Side-chain swaps in a nanobody against a Halodesulfovibrio ABM domain protein

The target is an ABM domain-containing protein from an unclassified Halodesulfovibrio. The site lies where helices meet strands, a hydrophobic patch bordered by glutamates.

Target sequence: MEIRIIADIVATAGFEEELKTQLLDLADKSQSEAGCKTYTVHSDTTSPSRFFIYEIWENNDCLEKHENSPHFKHFIKSSEDTLSEIQVHLINALVE

Starting nanobody: EVQLVESGGGLVQAGGSLRLSCVASGINFDIIEAAWYRQPPGNERDWVATISYFFVDPADSVKGRFTVSRDNAKNTLYLQMNSLEPEDTATYYCWDDIRDIWGQGTLVTVSS

Computed backbone of the complex, before any changes:
Amino acid sequence: MEIRIIADIVATAGFEEELKTQLLDLADKSQSEAGCKTYTVHSDTTSPSRFFIYEIWENNDCLEKHENSPHFKHFIKSSEDTLSEIQVHLINALVE
Amino acid sequence: EVQLVESGGGLVQAGGSLRLSCVASGINFDIIEAAWYRQPPGNERDWVATISYFFVDPADSVKGRFTVSRDNAKNTLYLQMNSLEPEDTATYYCWDDIRDIWGQGTLVTVSS
């Protein structure tokens, strides 16, 4: 069963551009992973510190491998000072 | 410096319930990938459950009895333990997988 995710991510004040760069690097590497169907990064239109990632993964195994990947772990560690908030929502499509 | 402090351990009767807490400090956001381990008296540490951004994965031996959750606003990880058995007696530790940091442990004793 496909896994759909919206990640709601907020930069620490003053670190918006650094977090953006970190998110784009994460997305570039994540898009190349087996089972990654969608991985798109978005910025909020009114809050310069807020970003969203929309992800679709083929199954739980693919998402687990993503979470254990060097680029995911690198992102988490490198964003320790640039990221102030993250909320992950597992979601269902109500329309196709 | 990231520090993890477990609490909530104690003596409980078999069949009872107990809720453990792991409070993180020195981290800008939260415990992102963490696990609960336990060390029974005289034995090695055993994995209990992992919580990540995407998953909660309990060990087979505790599946259906233990639940892991977190409250990011409080930088706190929880282990809800139900239907406790004497075999669950151990010192319980939380572990930050990403940073390889352990808490000091909290003792849980389950009596029959």

Numbering is sequential along each chain, with no antibody scheme. At the start, the binder's CDR2 lays Y53, F54 and F55 across the patch, CDR1 reaches the backbone of target L83, and CDR3 meets target I76 and E80. The structures are all computed, so every effect on binding is a prediction, not a measurement.

The first variant is D30→H + I31→L, at CDR1 positions with no steady target contact. Binding is computed to be tighter, and both swaps are kept. H30 lies along target S84, E85 and I86, hydrogen-bonding to the I86 backbone, while L31 meets I76, E80 and L83. Anchoring this loose stretch probably helps, though neither swap can be credited alone.

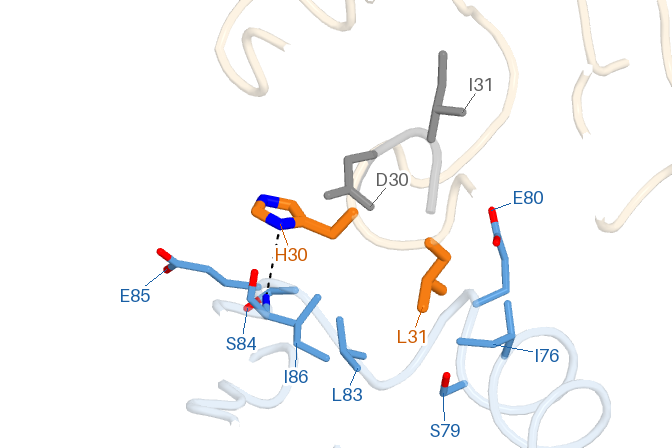
D30→H + I31→L near target I76, E80 and L83 to I86, with old side chains gray, new ones orange and target residues blue. Throughout, dashed lines are the polar contacts of just the one model drawn; the text counts only contacts that most of the models share.

Next, N28→Q + H30→M replaces that histidine and an asparagine hydrogen-bonded to target E80 and L83. Against the best design so far, predicted affinity falls. Q28 bonds to the target's S84 backbone instead, and M30 touches I86 and V88 without the I86 hydrogen bond. Nonpolar contact may be a poor substitute for those bonds.

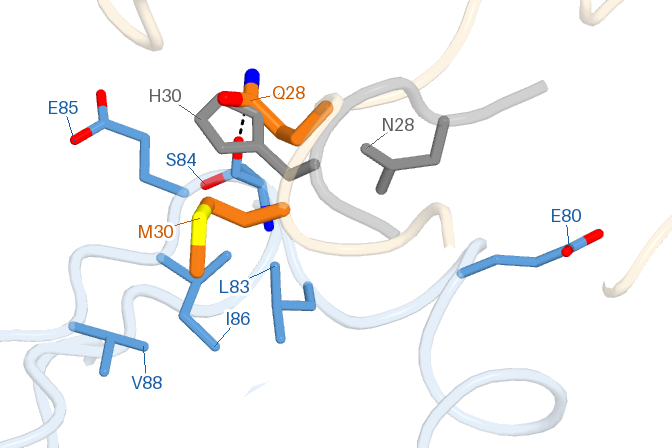
N28→Q + H30→M near target E80, L83, S84, I86 and V88.

F54→N removes a ring nestled among target I5, L63, H66, E67, F72 and V88. Its predicted effect is to weaken binding greatly, and the nanobody can no longer be placed reliably. A small polar amide presumably cannot fill this largely hydrophobic pocket.

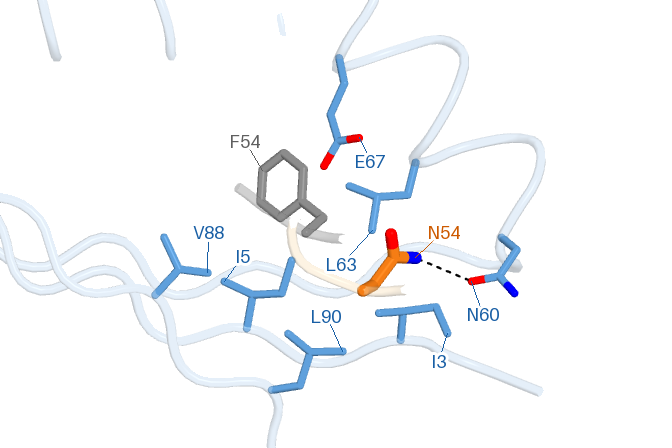
F54→N near target I5, L63, E67 and V88.

I27→L + F54→W + F55→Y enlarges the same ring, adds a hydroxyl to its neighbor on target N60, L63 and E64, and alters a residue grazing E80. Computed binding is much weaker, with no trustworthy pose. Crowding around the rings is plausible, but the swaps cannot be separated.

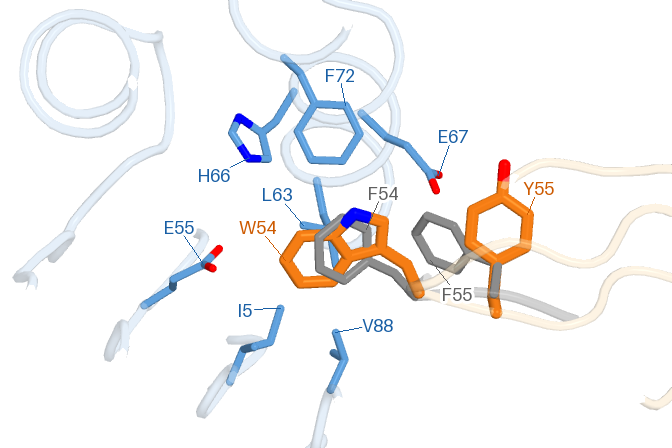
F54→W + F55→Y, laid onto the earlier design's pose, near target I5, L63, E67 and F72.

D57→E lengthens a CDR2 acid that has no steady partner on the target. Predicted affinity stays about level with the best design so far, and the swap is not kept. Glutamate finds no partner either, and the charge is the same, which probably explains the indifference.

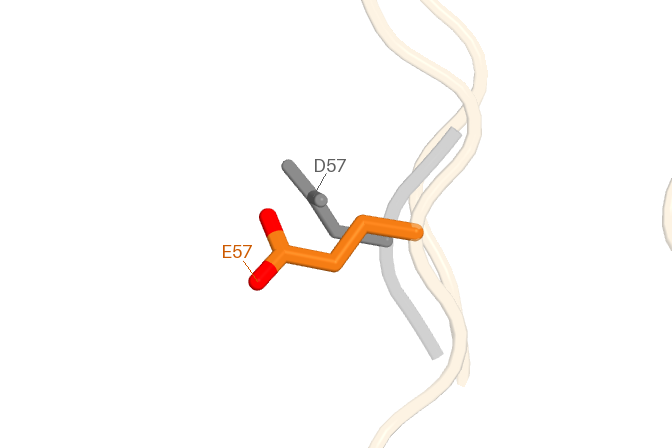
D57→E, with no target residue close enough to draw.

H30→Y puts a larger ring where histidine rests on target S84 to I86. The expected effect is to weaken binding. Tyrosine reaches target L83 and bonds to the S84 and E85 backbone, but the I86 bond goes, as do binder N28's bonds to E80 and L83. The added reach seems to cost the loop its existing anchors.

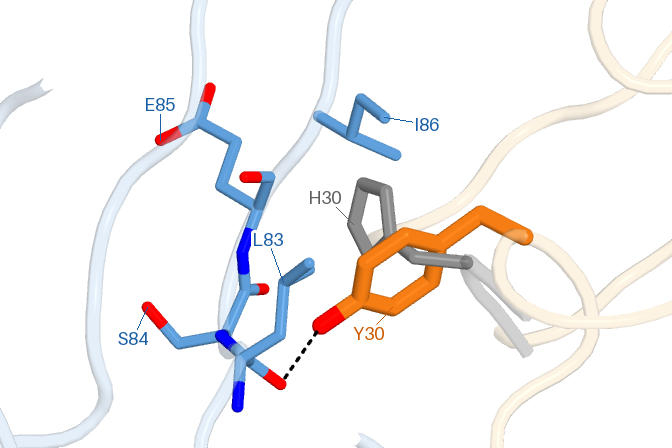
H30→Y beside target L83, S84, E85 and I86.

In S52→L + Y53→W + I98→V, the outgoing serine hydrogen-bonds to target E67, the tyrosine covers F72, I76 and I86, and the isoleucine touches I76 and K77. Binding is computed to be far weaker, and no dependable pose emerges. Leucine cannot replace the serine's hydroxyl, and tryptophan may be too bulky, though any of the swaps could contribute.

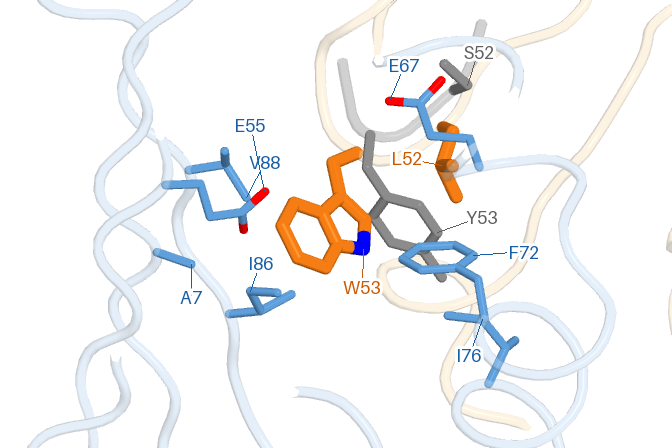
S52→L + Y53→W near target E67, F72, I76 and I86.

A34→P changes a residue at the end of CDR1 that makes no lasting target contact. It raises predicted affinity over the best design so far and is carried forward. Proline also stays off the target. Binder N28 trades its bond to target E80 for one to the S84 backbone, and binder L31 leaves target L83. These contacts do not explain the gain; proline may restrain the loop in a useful shape.

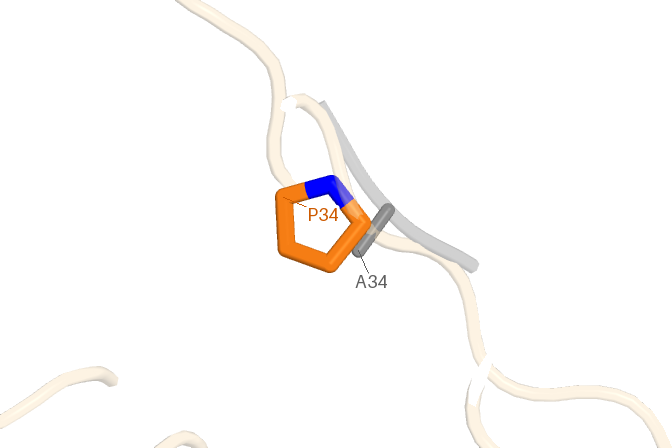
A34→P, with no target residue within drawing distance.

F29→G + S52→Y removes a ring with no steady target contact and replaces the serine bonded to target E67. The modeled effect is to weaken binding severely, leaving the pose uncertain. Tyrosine may not fit in the serine's space, glycine may loosen CDR1, or both.

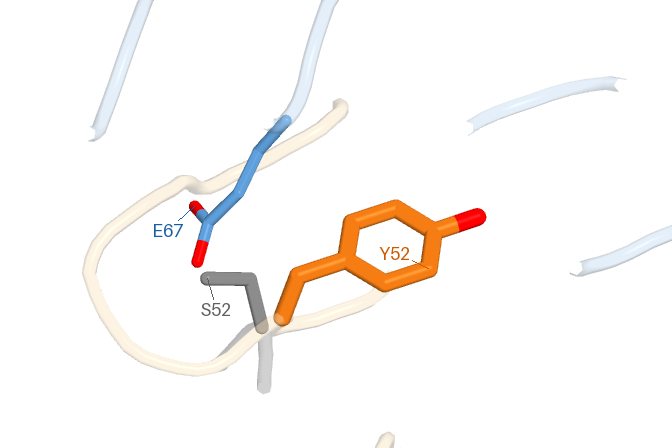
S52→Y beside target E67.

Y53→L + F54→H changes the ring over target F72, I76 and I86 together with the ring in the pocket. Computed binding is much weaker. L53 loses target I76, and H54 loses H66 and V88 while gaining hydrogen bonds to E67. The new polar bonds apparently do not repay the lost hydrophobic coverage, although CDR1 contacts shift too.

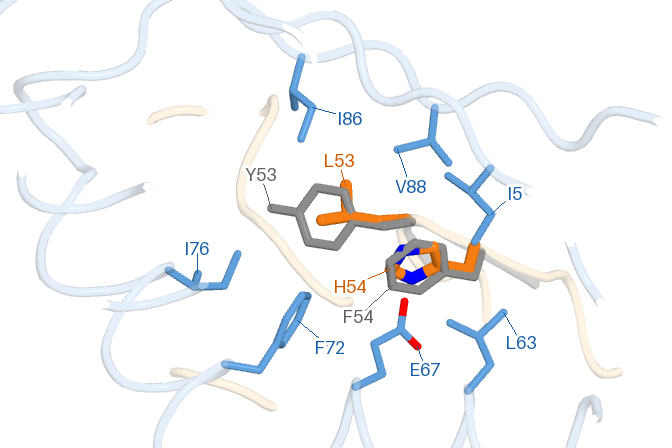
Y53→L + F54→H near target I5, E67, F72, I76 and V88.

S52→T + Y53→R alters neighbors that both hydrogen-bond to target E67, the tyrosine through its backbone. Relative to the best design so far, predicted affinity drops steeply, with no reliable placement. Arginine might seem suited to an acidic site, but it probably puts charge on the tyrosine's nonpolar footing, and threonine's methyl could also interfere.

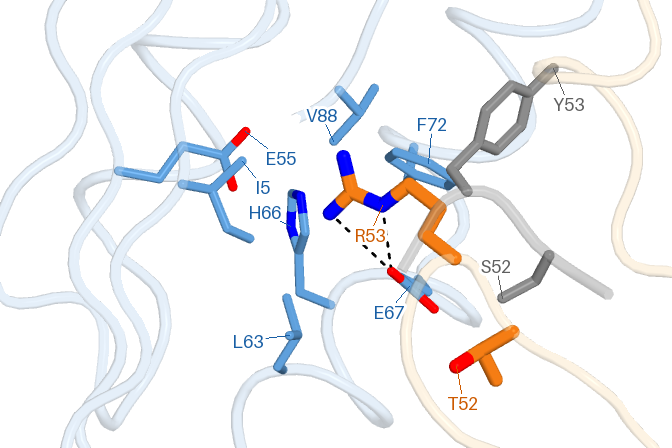
S52→T + Y53→R near target E55, L63, E67 and F72.

F55→L alone replaces the ring lying on target N60, L63 and E64. It is predicted to weaken binding greatly. Leucine only brushes N60, and binder R99 loses its salt bridge to target E80. Hydrophobicity seems insufficient here without the reach and flat face of phenylalanine.

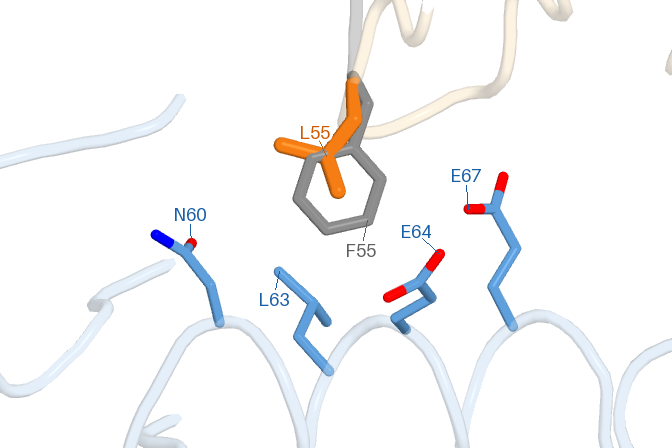
F55→L near target N60, L63, E64 and E67.

E33→F + F54→N + D97→K replaces an acid close to target E67, the pocket ring, and an acid skimming target N68 and K73. Binding is computed to be far weaker, without a credible pose. F54→N was very damaging alone and could account for this, so we learn little about the other swaps.

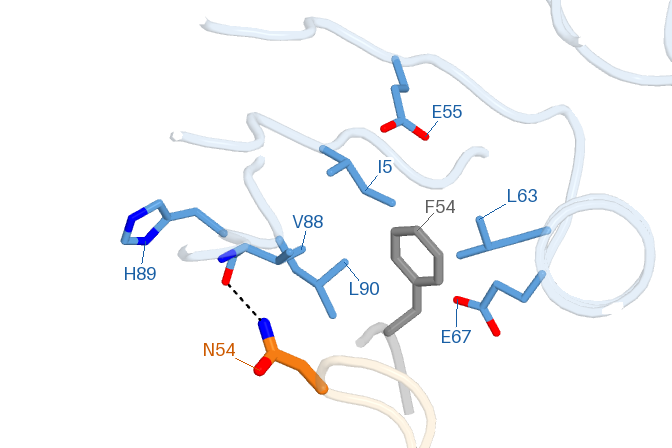
F54→N near target I5, L63, E67, V88 and L90.

H30→D + D57→E + D97→R changes the histidine on target E85 and I86, the unpartnered CDR2 acid, and the acid near target N68 and K73. Predicted affinity rises above the best design so far, and all three are kept. R97 forms a salt bridge with target E67 and hydrogen-bonds to its backbone and to N68, despite the nearby positive charge of K73. D30 retains the bond to the target's I86 backbone, and E57 remains unengaged. Arginine's pairing with the acidic rim is the likeliest cause, though no variant isolates it.

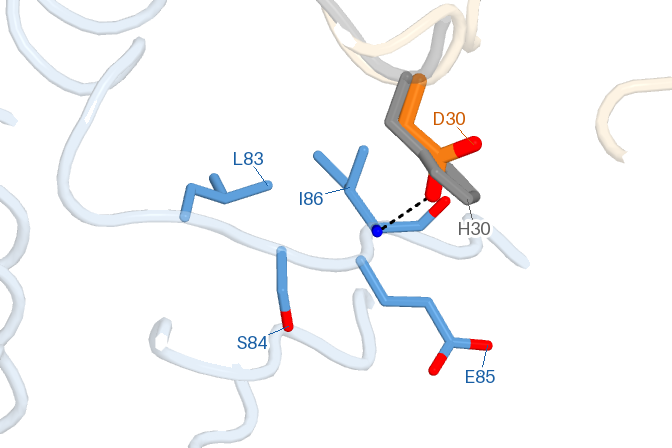
H30→D beside target L83, S84, E85 and I86.

Y53→R + F54→N + F55→L replaces the whole aromatic run, which covers the target from N60 and L63 across F72 to I86 and V88. The expected effect is to weaken binding drastically, and no convincing pose is found. That fits the losses from F54→N and F55→L individually.

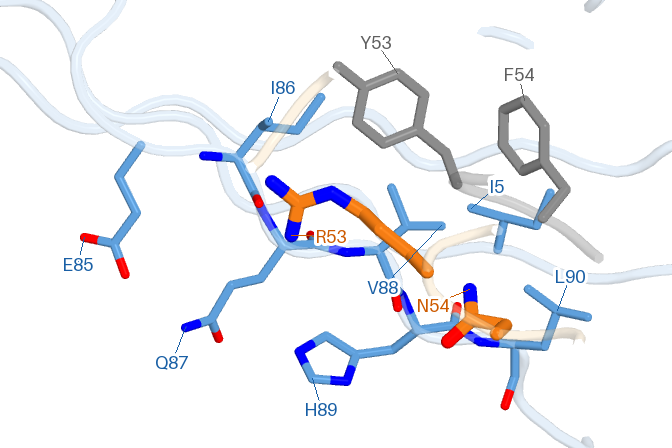
Y53→R + F54→N, laid onto the earlier design's pose, near target I5, I86, V88 and L90.

In L31→D + Y53→F + R99→K, the outgoing leucine touches target I76, E80 and L83, the tyrosine covers F72, I76, I86 and V88, and the arginine pairs with E80. Predicted affinity falls far below the best design so far, and the pose is unresolved. Putting an acid beside target E80 and its nonpolar neighbors is the obvious suspect, but the conservative swaps are not cleared.

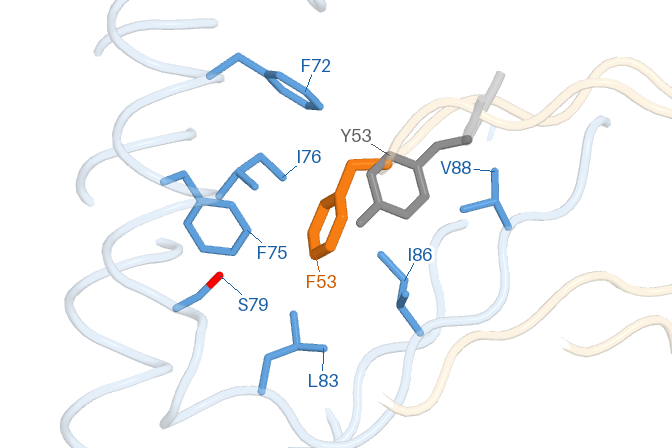
Y53→F near target F72, I76, I86 and V88.

The best design overall carries I31→L + A34→P + D57→E + D97→R, with position 30 back at its original aspartate. It is predicted to bind far more tightly than the start, through a confidently modeled interface.

Final sequence: EVQLVESGGGLVQAGGSLRLSCVASGINFDLIEPAWYRQPPGNERDWVATISYFFVEPADSVKGRFTVSRDNAKNTLYLQMNSLEPEDTATYYCWDRIRDIWGQGTLVTVSS

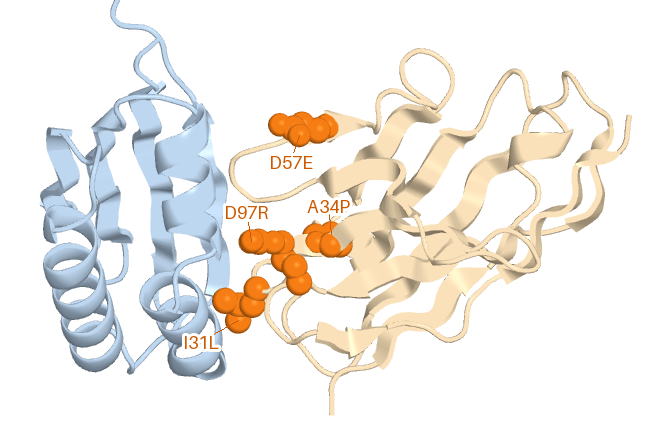
The whole final complex, with the target pale blue, the binder pale orange and side chains that differ from the start as orange spheres.

The predictions favor an aromatic core in the binder's CDR2: F54 in the pocket formed by target I5, L63, F72 and V88, F55 against the helix at N60 to E64, and Y53 over F72, I76 and I86. The evidence is firmest for the phenylalanines, each of which was swapped alone. In CDR1, they favor a nonpolar L31 near target I76, proline at 34, and N28 with histidine or aspartate at 30 to hydrogen-bond the target backbone from L83 to I86. The acidic rim appears best served by a small hydroxyl at binder 52 and arginine at 97 for target E67, and by arginine at 99 for target E80.

They disfavor shrinking the core rings or making them polar, and trading away CDR1's bonds to the target backbone for other contacts. Extra bulk at binder positions 52 to 55 and an acid at 31 also look worth avoiding, though those were only tried alongside other swaps.